Interviewer: The target is ferric enterobactin esterase from Serratia rubidaea.

Target sequence: MHILPAARQGAAVSAQSTVAAGTVSRWLQAETAGQPAWWRQIAQRGTPVVEEHDRQQVRFTWLWRDPHGDERRSPIRRVYLDINGVTDHHSTEPSTLQRLAGTDIWHGSFLLPRDWRGSYSLIPVQDAQLPPLFSADRAQCRQQQRTWWISLFPLAIADPLNPYPAASTRIGQPLSLAQGRTPPISAPG

Starting minibinder: MVSIQEILSDFFKQFPKESKNLVFLDDYRDDGKLFLVFQDIKTGEEYTYLVHFYDEDDYDFSLIRR

Modelled complex:
Amino acid sequence: MHILPAARQGAAVSAQSTVAAGTVSRWLQAETAGQPAWWRQIAQRGTPVVEEHDRQQVRFTWLWRDPHGDERRSPIRRVYLDINGVTDHHSTEPSTLQRLAGTDIWHGSFLLPRDWRGSYSLIPVQDAQLPPLFSADRAQCRQQQRTWWISLFPLAIADPLNPYPAASTRIGQPLSLAQGRTPPISAPG
Amino acid sequence: MVSIQEILSDFFKQFPKESKNLVFLDDYRDDGKLFLVFQDIKTGEEYTYLVHFYDEDDYDFSLIRR
């Protein structure tokens, strides 16, 4: 019996984001989403885009533009979103972005405190880098997951549309920075 | 076992002034010691703290300086 990754994909992001109907970014609801002008507006704001939610939290929406286009043209099968201190990369189903169907947009959202700040990376992967079938044995599963996750490290990227200079881990893996306060370039007023 | 998330929460609570612009980048172990690496989001300078464990749930922090 094969355990299909499709049943696992996106689950960690959905559970951690506390995504309910109606919490989707206003940017993703636009009829122009994915068009060149829309992407230029996203680039001007910087990613992740930050939107008001309530007094304690803001919605962060990570957006990655697939350089290959939509799902018909792109070899990208998943985009892992690794947010330090927030997502769980030790899971057999680490957090992912989702493709907005028919577009080059990969997206994922989290509700985080207004004063949150953190670092993250994106890991676009193709079929060859999808997780293996993990063993039912707990110790073997942890070892398999570890080996698999480490194999993704050379694929990690800083977010191309992030406004902060990229940082890196000790071993040189690129990271992008984010914070929930006023964007670094302008205050909303 | 204390998680990195819990250790980070304690760090930010204990050093609110020193950490107000710090973003956590990475943790690593070297010679059995745990290190936390931060970057100041305004200046780009990196800071490394050593986590001193006295017990599983009892630890403190010291700045090693980049």

Designer: Every structure and binding effect here is computed rather than measured.

Interviewer: The first candidate combines Q5E, L22F, V23I and L25R. Binder Q5 touches target G85, L22 hydrogen-bonds to R117, V23 lies against R117, G118, S119 and L177, and L25 contacts N84, A167 and L175. Does the modelled complex tighten or loosen?

Designer: It loosens greatly, with no reliable pose. Arginine may suit L25's largely nonpolar surroundings poorly, but no mutation can be singled out.

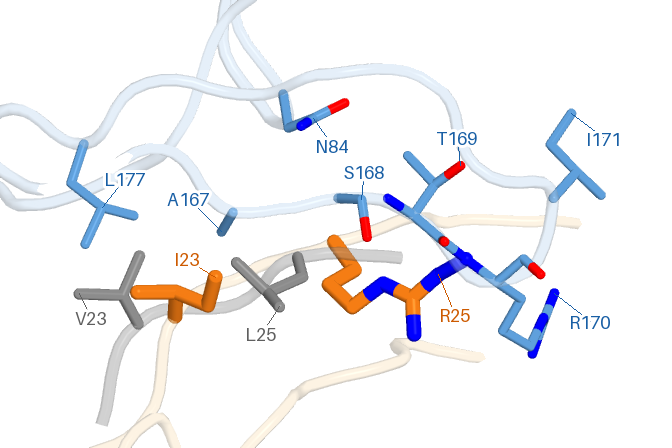
L25R and V23I near target N84, A167 and L177, with old side chains gray, new ones orange and target residues blue. Each close-up shows one of several predicted models, with close polar atoms joined by dashes; the description keeps to bonds found in a majority of the models.

Interviewer: Binder F24 rests on target N84 and makes a backbone hydrogen bond to S119. Which is predicted to bind more tightly, F24L or the parent sequence?

Designer: They look equivalent. Leucine keeps the hydrogen bond but loses N84, while the pose shifts and binder F12 meets target R117, perhaps compensating.

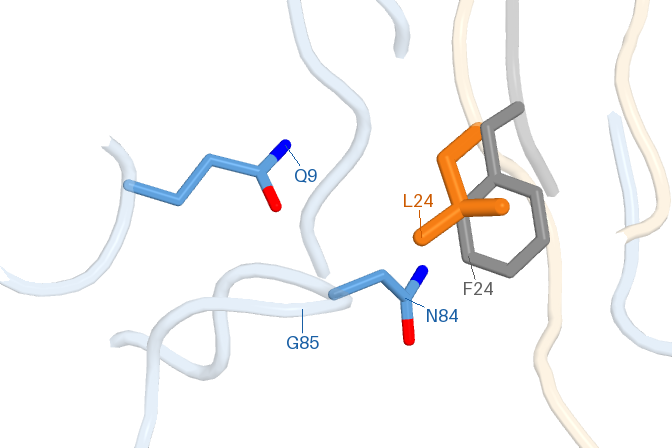
F24L beside target N84 and G85.

Interviewer: Binder D26 touches target T169 and hydrogen-bonds to R170's backbone, while Y28 leans on R170. Is D26E with Y28G a predicted improvement or regression?

Designer: Neither; it performs on par. In a shifted pose, E26 keeps those contacts and also packs against target R170. Glycine loses tyrosine's contact, though binder F35 now reaches R170.

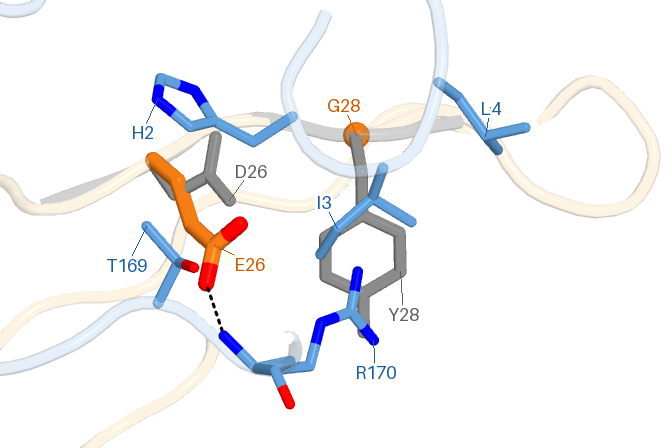
D26E and Y28G near target T169 and R170, with the old binder laid onto the new pose.

Interviewer: What would you expect from V23S alone, replacing the binder valine that sits against target R117, G118, S119 and L177?

Designer: Probably much weaker binding, as no convincing pose emerges. Serine is smaller, polar and less suited to a strand, so it likely cannot replace valine's packing.

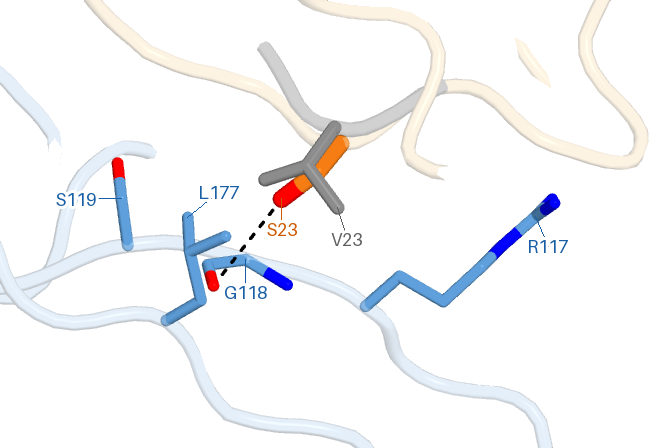
V23S among target R117, G118, S119 and L177.

Interviewer: Take D26E by itself, at the contact with target T169 and R170. Predicted gain, loss or no change?

Designer: Gain, so it enters the parent sequence. The pose shifts, and glutamate keeps aspartate's contacts while adding packing against R170, probably through its extra reach. This suggests Y28G cancelled the benefit earlier.

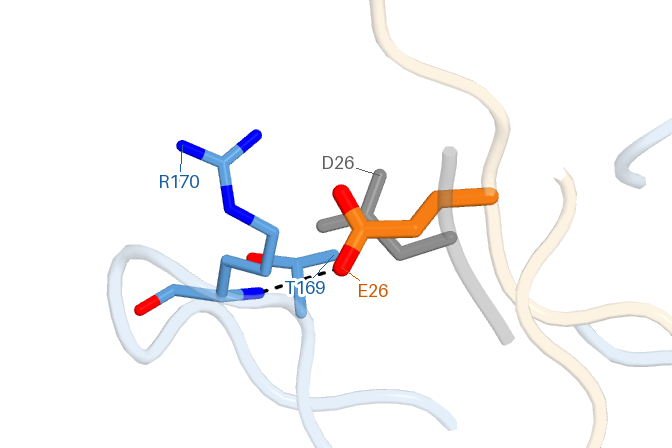
D26E beside target T169 and R170.

Interviewer: Binder P16, in a loop, has no lasting target contact. Is P16G a stronger or weaker binder in the model?

Designer: Neither. Glycine makes no contact either, and the added flexibility seems tolerated.

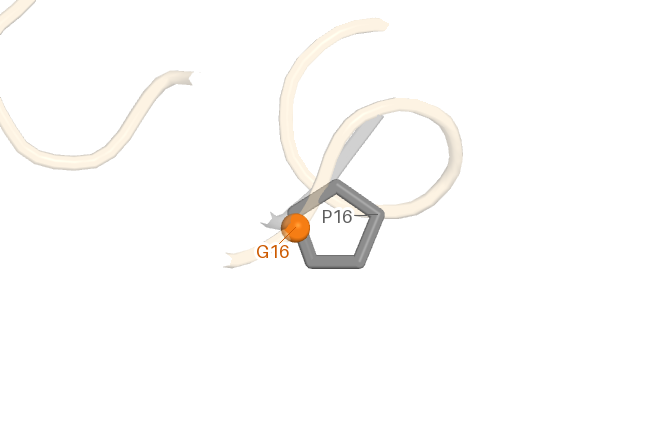
P16G, with no target residue close enough to draw.

Interviewer: Binder S3 is another loop residue without a steady partner. Does S3T tighten or loosen the computed complex?

Designer: It is essentially unchanged. Threonine's extra methyl finds nothing to hold.

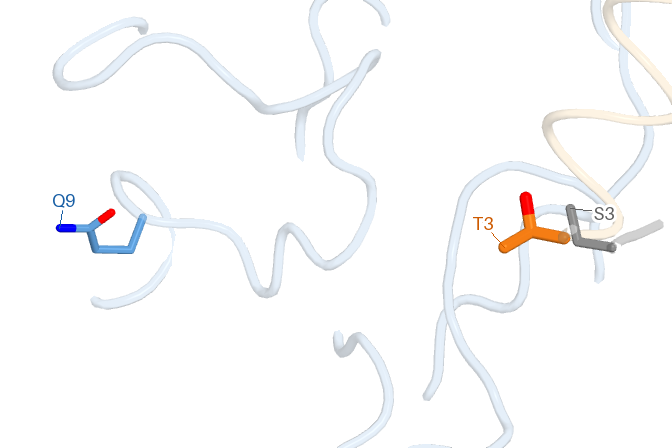
S3T near target Q9.

Interviewer: Next come Q5F and G44E. Binder Q5, in the helix, touches target G85; G44, in the third strand, has no contact. Which does the model favor, candidate or parent sequence?

Designer: The candidate, and both mutations carry forward. F5 packs against target V86, L112 and P113 and forms a backbone hydrogen bond with G85, while E44 grazes P165. The pose shifts: binder I4 reaches G85, and F12 and F24 engage R117, while K20 loses R117 and V23 loses S119. A ring on a hydrophobic patch is the likeliest explanation, though neither mutation appears alone.

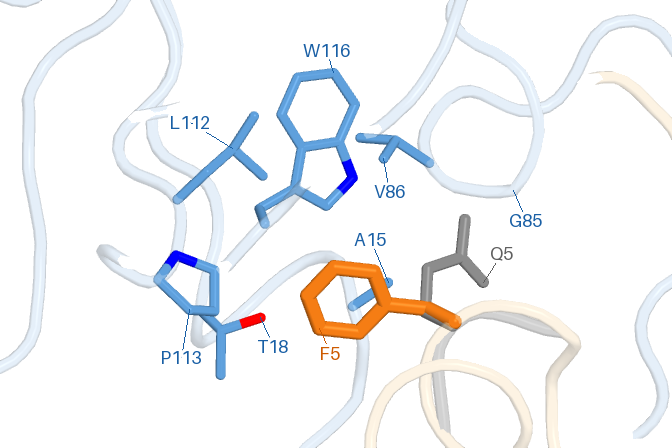
Q5F near target V86, L112 and P113, with the old binder laid onto the new pose.

Interviewer: Binder E26 now also forms a salt bridge with target R170. Is E26K an improvement or a regression in predicted binding?

Designer: A large regression, without a dependable pose. Lysine puts positive charge beside arginine, plausibly turning attraction into repulsion.

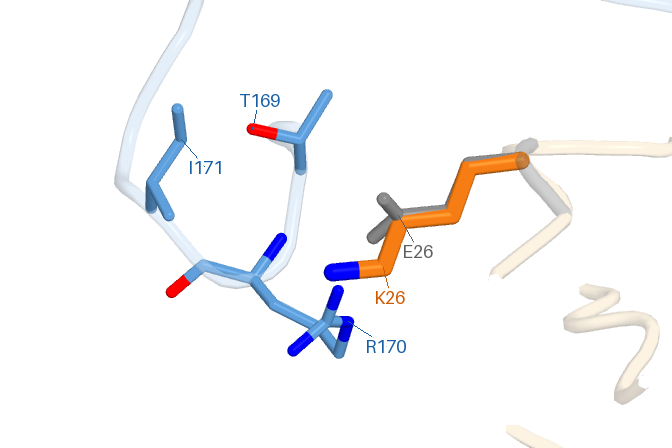
E26K near target T169 and R170, with the variant laid onto the earlier design's pose.

Interviewer: Consider V2P, D30E, E46K and D60S. Binder E46 brushes target S168, and the others have no steady contact. What do you expect of binding?

Designer: It probably strengthens, and all four join the parent sequence. K46 hydrogen-bonds to target S168's backbone, S60 grazes A6, and P2 and E30 remain unengaged. The new bond or the reduced negative charge might help, but the credit cannot be divided.

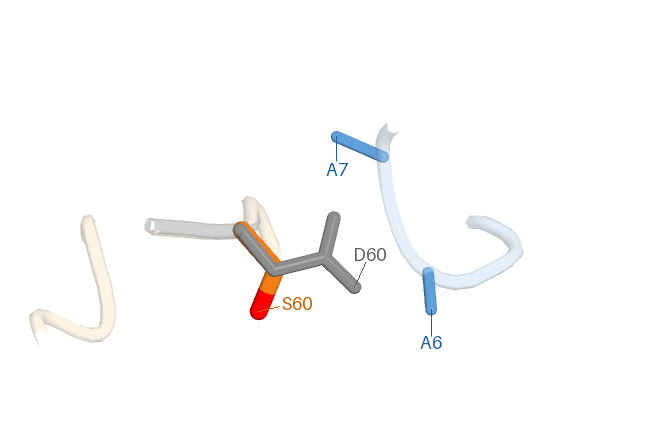
D60S near target A6 and A7, with the old binder laid onto the new pose.

Interviewer: Now E6M, S9G, K13I and S60V. Binder E6 touches target S14, S9 has no partner, and K13 and S60 skim R8 and A6 respectively. Computed gain, loss or no change?

Designer: A large loss. The pose shifts, M6 lies against target R8, and the other three make no steady contact. Glycine may destabilize the helix, and removing polar groups may hurt, but the cause is unresolved.

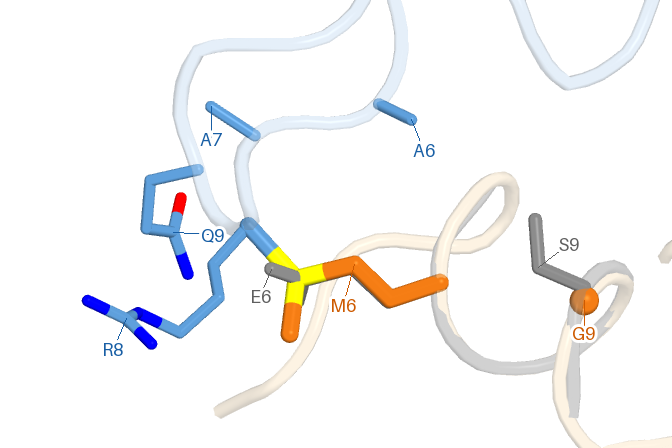
E6M and S9G near target R8 and Q9, with the old binder laid onto the new pose.

Interviewer: Binder L8 lightly touches target G85, and K46 has its bond to S168. Do L8M and K46L give a stronger or weaker predicted binder?

Designer: An equivalent one. M8 brushes target W116 and R117, binder F5 gains W116, and L46 loses the hydrogen bond. That bond is either dispensable or offset by these contacts.

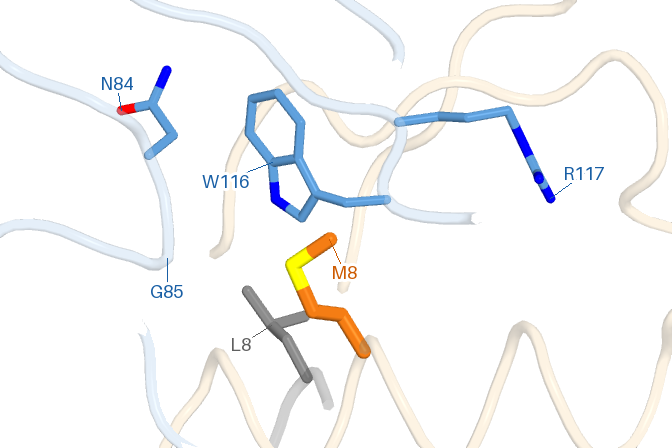
L8M near target G85, W116 and R117.

Interviewer: Binder Q39 grazes target A167 and L177, while Y49 has no contact. Do Q39R and Y49I tighten or loosen the modelled complex?

Designer: Neither. R39 hydrogen-bonds to the backbone of target P165 and A166 and rests on A167; I49 stays unengaged. Binder K13 forms a salt bridge with target D115, and binder F5 gains A15 and W116 but loses its G85 bond. Additional contacts need not improve the prediction.

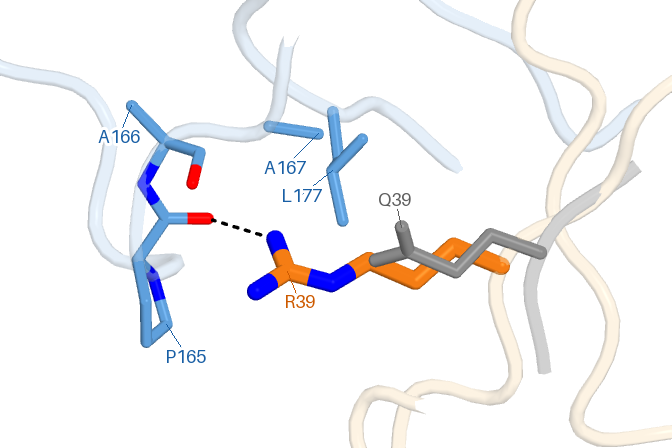
Q39R beside target P165, A166 and A167.

Interviewer: Binder F24 sits on target N84, with backbone bonds to R117 and S119, and Q39 skims A167 and L177. Which is predicted to bind more tightly, F24Y with Q39L or the parent sequence?

Designer: The parent sequence, by far. Y24 keeps N84 and S119 but loses the R117 bond, and L39 still only skims its neighbors. Binder I41 loses target Y164 and L177, although F5 gains V13. Tyrosine's hydroxyl may fit poorly, but Q39L could equally be responsible.

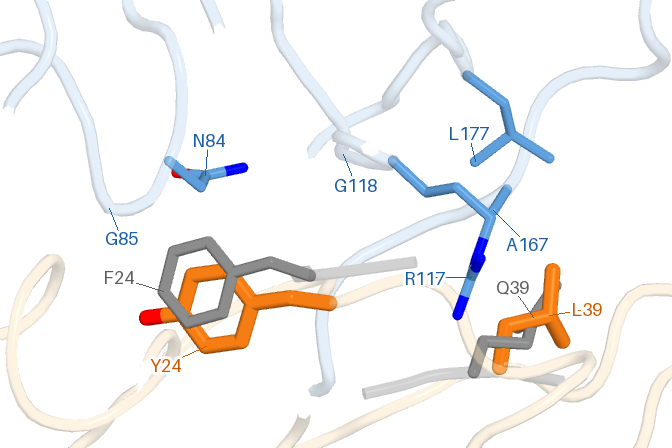
F24Y and Q39L near target N84, R117, A167 and L177.

Interviewer: Binder I7 and S9 lie in the helix without steady target contacts. Is I7L with S9F a predicted improvement or regression?

Designer: An improvement, and both are kept. F9 packs against target Q9, G10, V13 and P113, while L7 makes no contact. Binder P2 reaches target R8, and binder F5 gains V13 and A15 while losing its G85 bond. The second ring plausibly extends the hydrophobic contact, though leucine may also stabilize the helix.

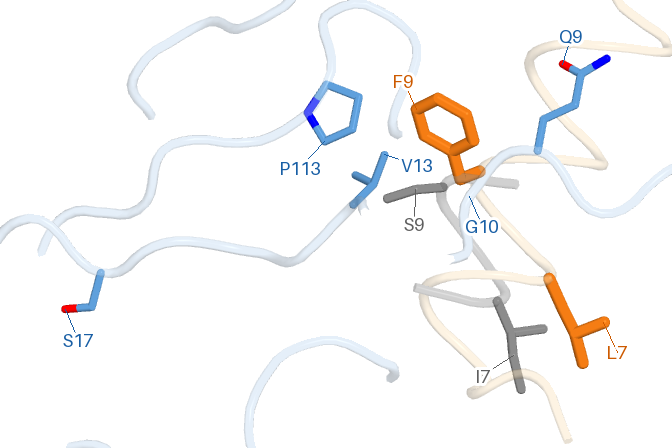
S9F and I7L near target Q9, G10, V13 and P113.

Interviewer: Which design is best overall?

Designer: That one, carrying V2P, Q5F, I7L, S9F, D26E, D30E, G44E, E46K and D60S. Its modelled interface is confident, and its predicted binding is far better than the starting design's.

Final sequence: MPSIFELLFDFFKQFPKESKNLVFLEDYREDGKLFLVFQDIKTEEKYTYLVHFYDEDDYSFSLIRR

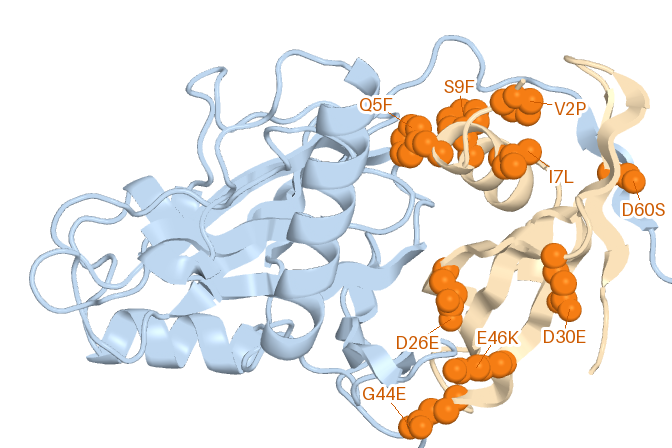
The final complex, with the target pale blue, the binder pale orange and side chains that differ from the start as orange spheres.

Interviewer: What does this target want from a binder?

Designer: The predictions favor a strand, binder residues 22 to 26, whose backbone hydrogen-bonds to target R117, S119 and N84. It wants nonpolar packing from binder V23 against target L177 and from L25 against A167 and L175, plus glutamate at 26 facing R170, with Y28 alongside.

On the helix, the favored designs put aromatic rings at binder 5 and 9, covering target V13, V86, L112 and P113. Further modelled contacts, not individually probed, include binder E6, E56 and D57 pairing with target R8, and the backbones of Y59 and F61 bonding to target A6 and L4.

The predictions argue most directly against serine at binder 23 and lysine at 26. Arginine at 25, glycine at 9 and tyrosine at 24 are also suspect, though each appears only alongside other mutations.